# Fitting a minibinder to an RNase H type-1 domain

The target is an RNase H type-1 domain-containing protein from a member of the Patescibacteria group; the stretch used here may be one domain of it. Domains of this family are best known for cutting the RNA strand of RNA–DNA hybrids.

Target sequence: MIYQIDQSGKIEDTNRLTIVAVANGRSKILKISASEKQRLIKAMRALGYPQKTFIYKIFAGLIFLLLKNERIEEVVIDNEYPGHEATIKNIIIQLFQKIKIKTPQISFDTIGKQSNAHKAALEAFRGKRKIDITIKSKQVLELFYRK

The binder is a 94-residue helical minibinder. Starting sequence: ESLLEFLQRRLEEEDEASRRLARDLREMERSGASVAEQYAYASRFAFEAYLEAVRRGADPREARRRFIRLARMIFVVFAYLAEDELEALERRAQ

Co-folded model of the target and the binder:
Amino acid sequence: MIYQIDQSGKIEDTNRLTIVAVANGRSKILKISASEKQRLIKAMRALGYPQKTFIYKIFAGLIFLLLKNERIEEVVIDNEYPGHEATIKNIIIQLFQKIKIKTPQISFDTIGKQSNAHKAALEAFRGKRKIDITIKSKQVLELFYRK
Amino acid sequence: ESLLEFLQRRLEEEDEASRRLARDLREMERSGASVAEQYAYASRFAFEAYLEAVRRGADPREARRRFIRLARMIFVVFAYLAEDELEALERRAQ
């Protein structure tokens, strides 16, 4: 039961929404709107200065929010950020550990354009597929900066 | 670590003037100062520190960049703290 994760709409592309999809026969789709993403990126950049890891924190946070209520044992994440796989993986593991939920096995690889995860993410990005989870900036920020 | 504690720690790492702001904000918090009072103080402090740096001969462009960075961090923290305060008031009014 290995699931694949792919995104559509790069996080750093602030004029567009970001979709993260997980799929293996069935799919679940998470969205953050362009306006919420802009607010989040501005906050993460300001709070994380001078460290420039905020993109990886956001990516990991969205993946965590997508997976935290799912019974998924293993995921393969599209390698959007080559060279930063360990950073992203460690952040996801830490987030699962904070809420004391078993962390799925996480690996990274190139996800083909024919995959169900890629198709789901792209169709949702184009407004042609139902969104299961809509995320606001505060939900991601709270993963890293407690009130 | 709360957002306010995070801001205070980041200010301590920034420079000597920012360490003074961190101490002042801790004292204001202990004394029961509101989110609005703390934001107003921190914002004024940041601008006055910019003016003092330029008076002492700092490069005005570099002083401006530092001020903008600090002001953005202050705004983000206090914007989220204000939201929390409003939510808490709404719960008590039920």
């Amino acid at each position: 039961m290995i699931y694949q994760i792919d995104q559509s709409g790069k996080i750093e592309d602030t004029n567009r929404l970001t979709i993260v999809a997980v799929a293996n026969g069935r799919s679940k789709i998470l969205k953050i709107s362009a306006s919420e993403k802009q607010r989040l990126i501005k906050a993460m950049r300001a709070l994380g200065y001078p460290q420039k890891t905020f993109i990886y924190k956001i990516f990991a946070g969205l993946i965590f929010l997508l997976l935290k209520n799912e019974r998924i044992e293993e995921v393969v994440i599209d390698n959007e950020y080559p060279g930063h796989e360990a950073t992203i993986k460690n952040i996801i593991i830490q987030l699962f550990q904070k809420i004391k939920i078993k962390t799925p096995q996480i690996s990274f690889d190139t996800i083909g354009k024919q995959s169900n995860a890629h198709k789901a993410a792209l169709e949702a990005f184009r407004g042609k597929r139902k969104i299961d989870i809509t995320i606001k900036s505060k939900q991601v920020l709270e993963l890293f900066y407690r009130k | 670590e709360s957002l306010l504690e995070f801001l205070q720690r980041r200010l301590e790492e920034e420079d000597e003037a920012s360490r003074r702001l961190a101490r002042d904000l801790r004292e204001m918090e202990r004394s029961g100062a509101s989110v609005a009072e703390q934001y107003a103080y921190a914002s004024r402090f940041a601008f006055e520190a910019y003016l003092e740096a330029v008076r002492r001969g700092a490069d005005p462009r570099e002083a401006r960049r530092r001020f903008i960075r600090l002001a953005r961090m202050i705004f983000v923290v206090f914007a989220y703290l204000a939201e929390d305060e409003l939510e808490a008031l709404e719960r008590r009014a039920q």

The site on the target combines a greasy patch with a good deal of positive charge. Ala43, Ala46, Leu47 and Leu141 supply the nonpolar surface, and Gly48, Tyr49 and Tyr145 lie in loops beside it. Arg39, Lys138, Arg146 and Lys147 bring positive charge, while Glu142 is a lone acid among them.

The binder meets this site with two helices. From helix 1, its Leu3 and Phe6 packed on the target's Tyr145, Phe6 also reached Leu47, and Arg10 hydrogen-bonded to the backbone of Leu47. From helix 4, Val76 sat on Ala43 and Leu47, Tyr80 covered Lys138 and Leu141, and three acids, Glu83, Asp84 and Glu87, faced the target's basic residues.

Every structure and every binding outcome below was computed; nothing was measured in a laboratory. Each step altered the parent sequence, meaning the best-predicted design up to that point.

## Step 1: Y80L

Swapping the binder's Tyr80 for leucine was predicted to diminish binding. In the parent sequence, this helix 4 residue hydrogen-bonded to the target's Ser137 and packed on Lys138 and Leu141. The variant had no reliable predicted pose, so its new contacts can't be read. Leucine has neither the aromatic ring nor the hydroxyl of tyrosine, and losing one or both may have hurt here. The parent sequence kept Tyr80.

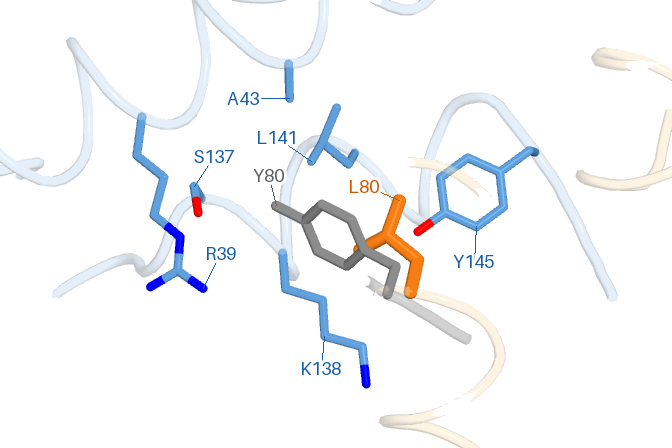
Close-up of Y80L, with the old side chain in gray, the new one in orange and the target's residues, including Ser137, Lys138 and Leu141, in blue. Throughout, dashed lines are the polar contacts of just the one model drawn; the text counts only contacts that most of the models share.

## Step 2: L3V/E83Q

Together, valine at position 3 and glutamine at position 83 were predicted to diminish binding. Leu3, on helix 1, had packed on the target's Tyr145, and its backbone had hydrogen-bonded to the backbone of Arg146. Glu83, on helix 4, had formed a salt bridge with Arg39 and packed on Lys138. One swap trimmed a nonpolar side chain and the other removed a negative charge facing a positive one; either could be responsible. No trustworthy pose emerged, and the parent sequence stood.

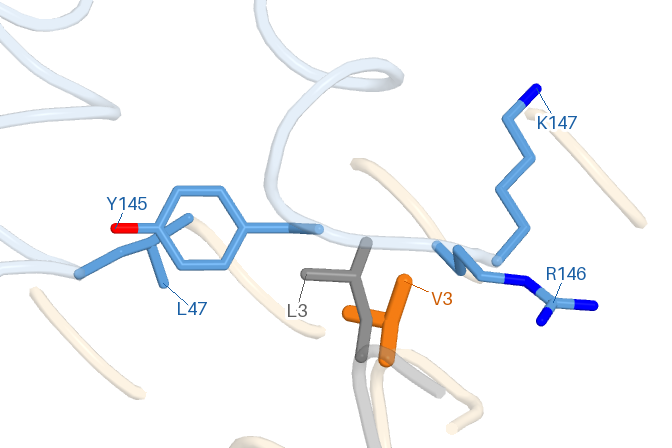
Close-up of L3V, with the variant laid onto the earlier design's pose, near the target's Leu47, Tyr145, Arg146 and Lys147.

## Step 3: Y80F

With phenylalanine in place of the binder's Tyr80, predicted binding was about the same. The hydrogen bond to the target's Ser137 disappeared, but the ring still packed on Lys138 and Leu141 and now also touched Arg39 and Ala43. Nearby, the binder's Asp84 lost its packing on Lys147. The added nonpolar contact may have offset the missing hydrogen bond. The swap was not carried forward.

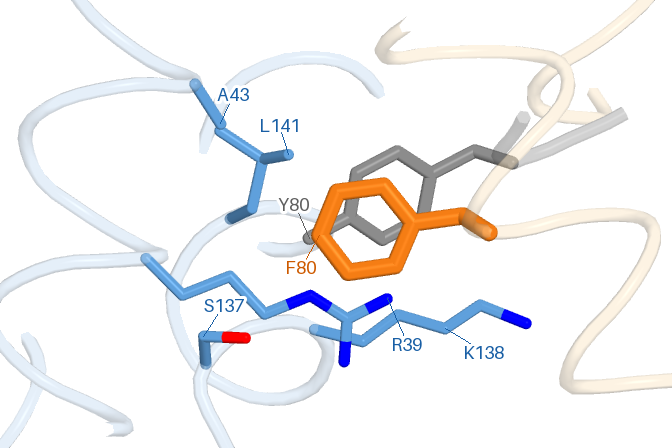
Close-up of Y80F beside the target's Arg39, Ala43, Ser137, Lys138 and Leu141.

## Step 4: F6L

Leucine in place of the binder's Phe6 was predicted to boost binding, so it joined the parent sequence. Phe6 had packed on the target's Leu47 and Tyr145; Leu6 kept both and added Leu141. The whole pose shifted as well. The binder's Leu3 moved off Tyr145 and onto Lys138, Leu141 and Glu142, while Asp84 lost its packing on Lys147. A smaller nonpolar side chain may simply suit this patch, though the shift makes it hard to credit any one contact.

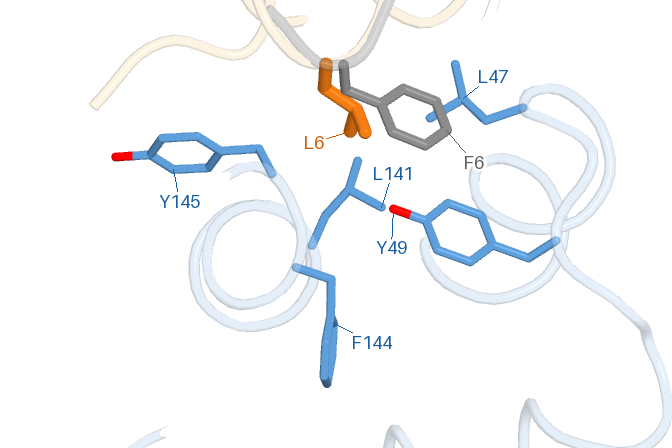
Close-up of F6L, with the old binder laid onto the new pose, near the target's Leu47, Tyr49, Leu141, Phe144 and Tyr145.

## Step 5: L3N/R9Y/V76I

This trio, asparagine at 3, tyrosine at 9 and isoleucine at 76, was predicted to diminish binding by a large margin. Leu3 had been packing on the target's Lys138, Leu141 and Glu142. Arg9, also on helix 1, had packed on Tyr145 and hydrogen-bonded to its backbone, and Val76 had rested on Ala43 and Ala46. The variant could not be placed dependably. Asparagine puts a polar group where a greasy one had packed, and tyrosine removes a positive charge, but the three effects can't be separated. The parent sequence was unchanged.

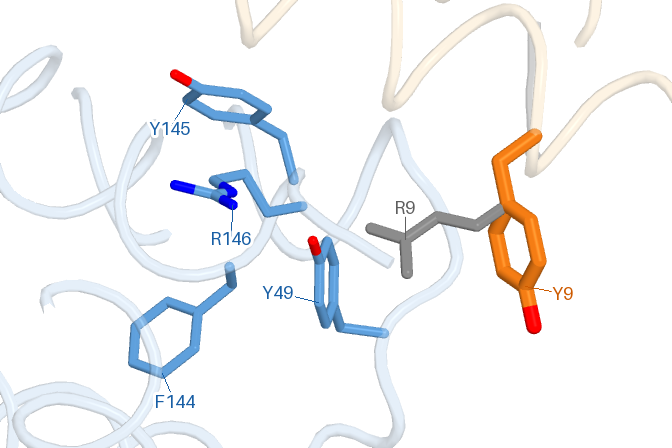
Close-up of R9Y, with the variant laid onto the earlier design's pose, near the target's Tyr49, Phe144, Tyr145 and Arg146.

## Step 6: R10L/E83R

Leucine at position 10 combined with arginine at position 83 was predicted to diminish binding greatly. The binder's Arg10 had packed on the target's Leu47 and Tyr49, and Glu83 had held a salt bridge with Arg39. Arginine at 83 would set positive charge against positive charge, a plausible source of trouble, although the change at 10 may have contributed. The prediction offered no dependable pose, and neither swap was kept.

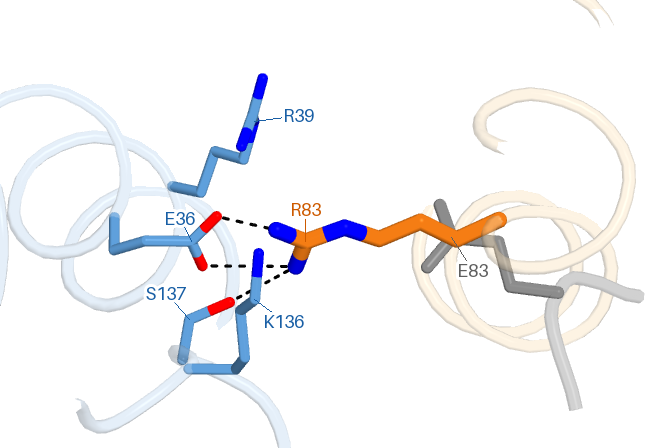
Close-up of E83R near the target's Glu36, Arg39, Lys136 and Ser137.

## Step 7: L86A

Cutting the binder's Leu86 back to alanine left predicted binding essentially unchanged. This helix 4 residue had no lasting contact with the target before the swap or after it, which fits the neutral result. Elsewhere, the binder's Arg10 picked up a hydrogen bond to the backbone of Gly48, with no clear benefit to the prediction. Leu86 stayed in the parent sequence.

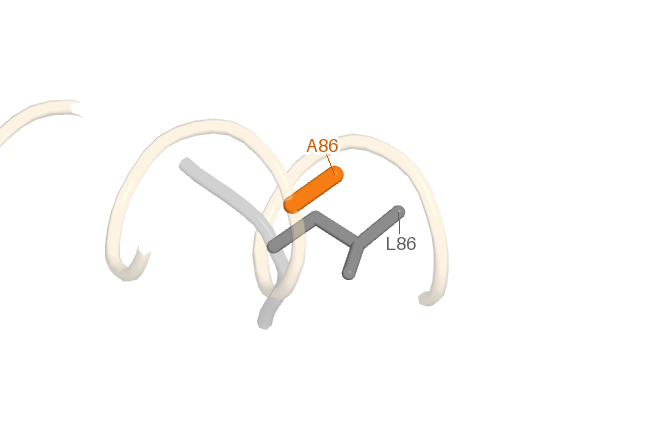
Close-up of L86A, where no target residue is close enough to be drawn.

## Step 8: L3F/E5H

Phenylalanine at position 3 and histidine at position 5, tried together, were predicted to bind about as well as the parent sequence. Phe3 kept the contacts Leu3 had made with the target's Lys138, Leu141 and Glu142, and added Tyr145. Glu5 had only grazed Tyr145, and His5 made no lasting contact. Position 3 seems able to hold a larger nonpolar side chain, but the extra reach brought no visible gain. Leu3 and Glu5 remained.

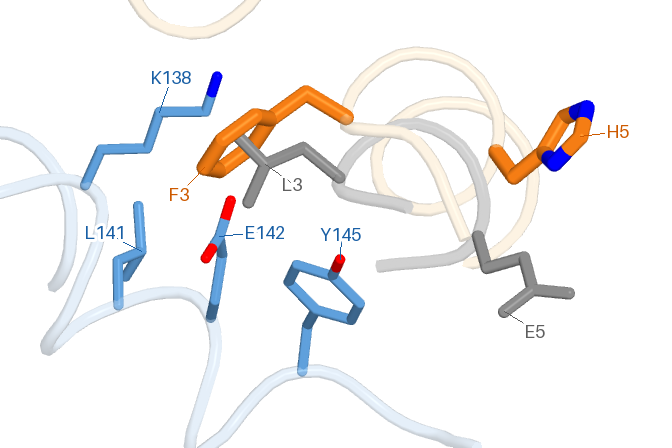
Close-up of L3F/E5H near the target's Lys138, Leu141, Glu142 and Tyr145.

## Step 9: R10Q/E83A

Glutamine at 10 with alanine at 83 was predicted to diminish binding. The parent sequence had Arg10 packed on the target's Leu47 and Tyr49, and Glu83 paired with Arg39 in a salt bridge. Both swaps remove a charge, and alanine cannot replace the salt bridge at all. That may explain the drop, but the pair doesn't show which loss mattered more, and the variant's pose was too uncertain to read. The parent sequence carried on.

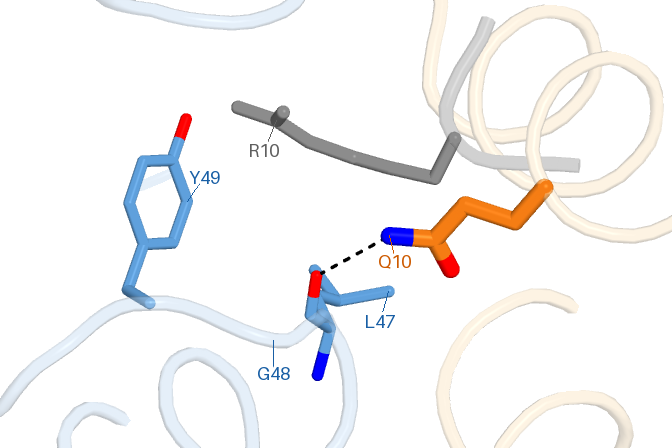
Close-up of R10Q near the target's Leu47, Gly48 and Tyr49.

## Step 10: D84N

Exchanging the binder's Asp84 for asparagine was predicted to diminish binding. Asp84 had formed a salt bridge with the target's Lys138; Asn84 is neutral and managed only a hydrogen bond to the same lysine. Two small gains, Arg9 packing on Lys147 and Tyr80 packing on Ser137, did not make up for it. As a single swap, this is fairly direct evidence that the negative charge helps in the model. Asp84 was retained.

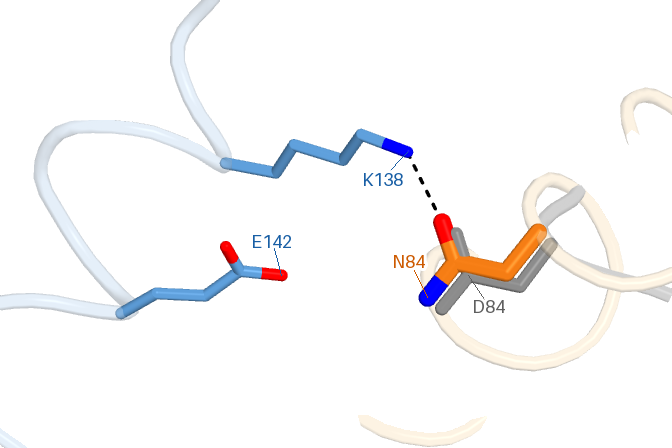
Close-up of D84N near the target's Lys138 and Glu142.

## Step 11: S2N/Y80Q

Asparagine at position 2 plus glutamine at position 80 was predicted to diminish binding severely. Ser2 had made only slight contact with the target's Tyr145. Tyr80 had far more to lose: packing on Arg39, Lys138 and Leu141, and a hydrogen bond to Ser137. Glutamine is polar and has no ring, so it is probably a poor substitute for that packing, though the change at 2 can't be excluded. With no pose to rely on, the new contacts stay unknown. The parent sequence held.

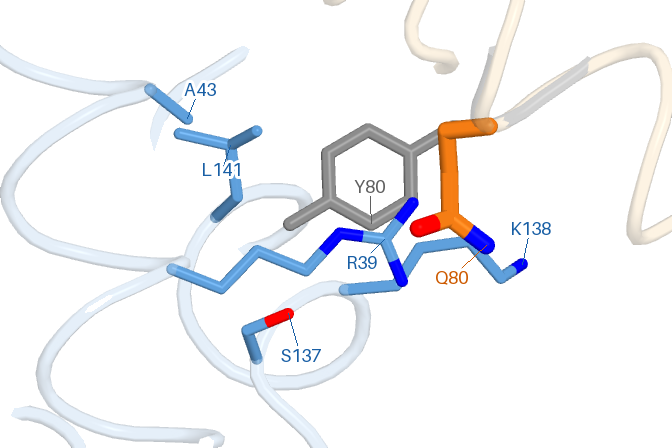
Close-up of Y80Q, with the variant laid onto the earlier design's pose, near the target's Arg39, Ala43, Ser137, Lys138 and Leu141.

## Step 12: L6N/E83K

Placing asparagine at 6 and lysine at 83 was predicted to diminish binding, again by a wide margin. Leu6 had packed on the target's Leu47, Leu141 and Tyr145, and Glu83 had bridged to Arg39. Asparagine is a weak partner for nonpolar neighbors, and lysine would bring like charge toward Arg39. Both are reasonable suspects, and the result doesn't choose between them. The modelled pose was unreliable, and nothing was carried forward.

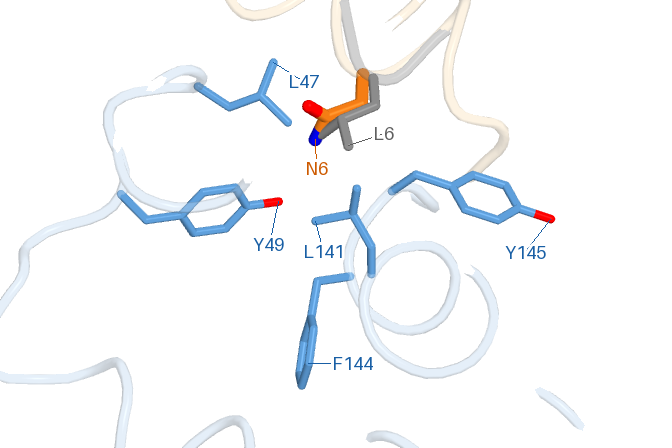
Close-up of L6N, with the variant laid onto the earlier design's pose, near the target's Leu47, Tyr49, Leu141, Phe144 and Tyr145.

## Step 13: E1D/L6H

Aspartate at position 1 and histidine at position 6 were together predicted to boost binding, and both entered the parent sequence. His6 kept packing on the target's Leu47 and Tyr145, gave up Leu141, and added packing on Arg146 plus hydrogen bonds to Tyr49 and to the backbone of Arg146. Asp1 lightly touched Tyr145 and Lys147, where Glu1 had made no steady contact. Leu3 moved back onto Tyr145, leaving Lys138, Leu141 and Glu142. Histidine is both aromatic and polar, which may let it pack and hydrogen-bond at once, but the pair was never split.

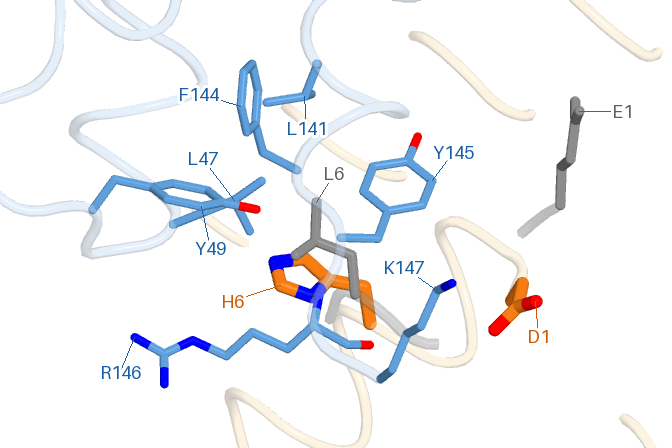
Close-up of E1D/L6H near the target's Leu47, Tyr49, Tyr145, Arg146 and Lys147.

## Step 14: R72M

Methionine in place of the binder's Arg72 was predicted to diminish binding. Arg72, on helix 4, had only brushed the target's Ala46, whereas Met72 packed on Lys42. On helix 1, Asp1 gained a backbone-to-backbone hydrogen bond with Arg146, and Leu3 gained packing on Leu47 and Leu141. Against that, His6 lost its hydrogen bond to Tyr49 and its packing on Arg146, and Arg9 lost a hydrogen bond to the backbone of Arg146. With gains and losses this mixed, the contacts don't explain the result. Arg72 stayed.

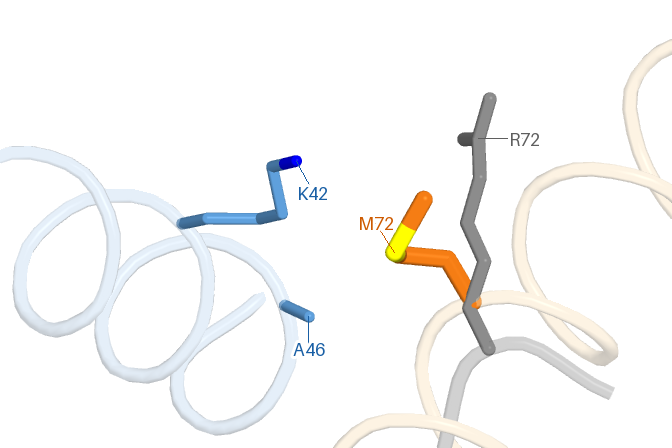
Close-up of R72M near the target's Lys42 and Ala46.

## Step 15: D1E/I74L/Y80L

Three swaps, glutamate at 1, leucine at 74 and leucine at 80, were together predicted to boost binding strongly, and all three were adopted. Leu80 kept only the packing on the target's Lys138, giving up Arg39, Leu141 and the hydrogen bond to Ser137. Position 74 touched nothing on the target before or after.

The gains lay elsewhere, in a shifted pose. Glu1 formed a backbone-to-backbone hydrogen bond with Arg146, Glu5 a salt bridge with Arg146, and His6 a hydrogen bond to the backbone of Leu47, while Met73 packed on Ala46. His6 and Arg9 lost the same contacts as in the R72M step, so those losses alone don't decide the prediction. The new salt bridge, which pairs opposite charges, may have helped. Y80L had looked unfavorable by itself in the starting sequence, so its effect seems to depend on its surroundings, and no single swap can claim the gain.

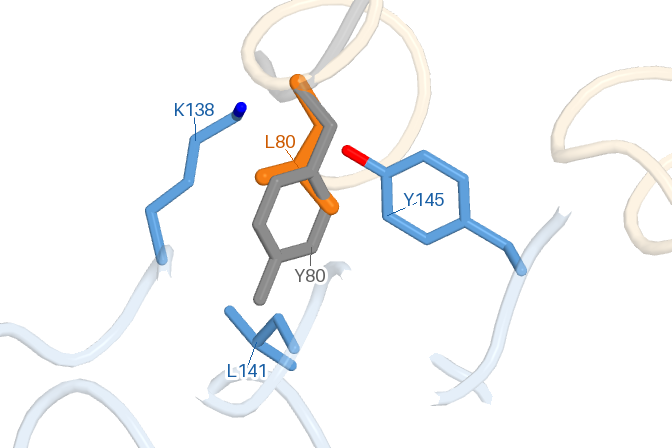
Close-up of Y80L from the D1E/I74L/Y80L step, with the old binder laid onto the new pose, near the target's Lys138, Leu141 and Tyr145.

This last variant is the overall best, with predicted binding far stronger than the starting design's. It differs from the start by F6H, I74L and Y80L, since position 1 returned to glutamate. Final sequence: ESLLEHLQRRLEEEDEASRRLARDLREMERSGASVAEQYAYASRFAFEAYLEAVRRGADPREARRRFIRLARMLFVVFALLAEDELEALERRAQ

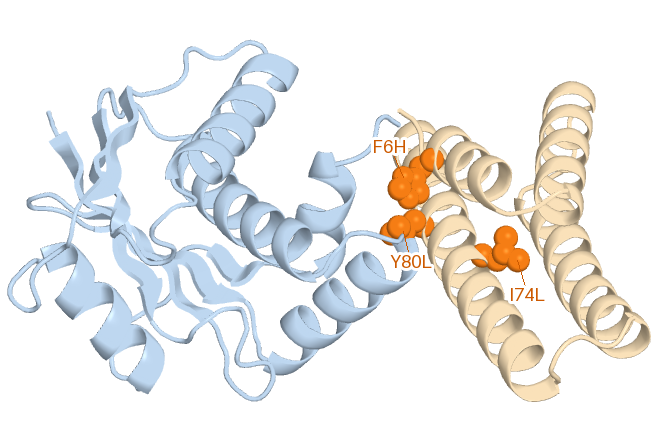
The whole final complex, with the target in pale blue, the binder in pale orange and the side chains that differ from the start shown as orange spheres.

## What this target wants from a binder

The predictions favor negative charge on helix 4, facing the target's basic residues. Asp84 has the clearest support, because neutralizing it alone lowered predicted binding; in the final model it forms salt bridges with Lys138 and Lys147. Glu87 bridges to the same two lysines but was never varied. Every replacement of Glu83, whether neutral or positive, accompanied a predicted loss, always alongside another swap. Keeping an acid there is sensible, if not proven. Glu142 is the exception in the site: it lies close to both Asp84 and Glu87, so further acids beside it look risky.

On helix 1, position 3 favors a nonpolar side chain. Leucine and phenylalanine were both tolerated, while valine and asparagine appeared only in combinations predicted to bind less well. Position 6 favors a side chain that can pack near Leu47: leucine improved on phenylalanine, and histidine, arriving with E1D, did better still. Asparagine appeared only in a much weaker pair. Arg10, which reaches the Leu47–Tyr49 loop, is best left alone, although its replacements were always tested together with changes at 83.

On helix 4, Val76 covers Ala43, Ala46 and Leu47, and a compact nonpolar residue suits that surface; isoleucine was tried only within a losing trio. Position 80 depends on context. Phenylalanine matched tyrosine, glutamine came with a large predicted loss, and leucine fared poorly alone but well in the final combination. Arg72 is worth keeping even though its contacts don't show why, while Leu86, away from the interface, tolerates trimming.

The things to avoid, then, are positive charge facing Arg39, polar side chains in place of greasy ones at the packed positions, and the loss of the acid at 84. It also pays to retest a swap when its surroundings change, as position 80 shows.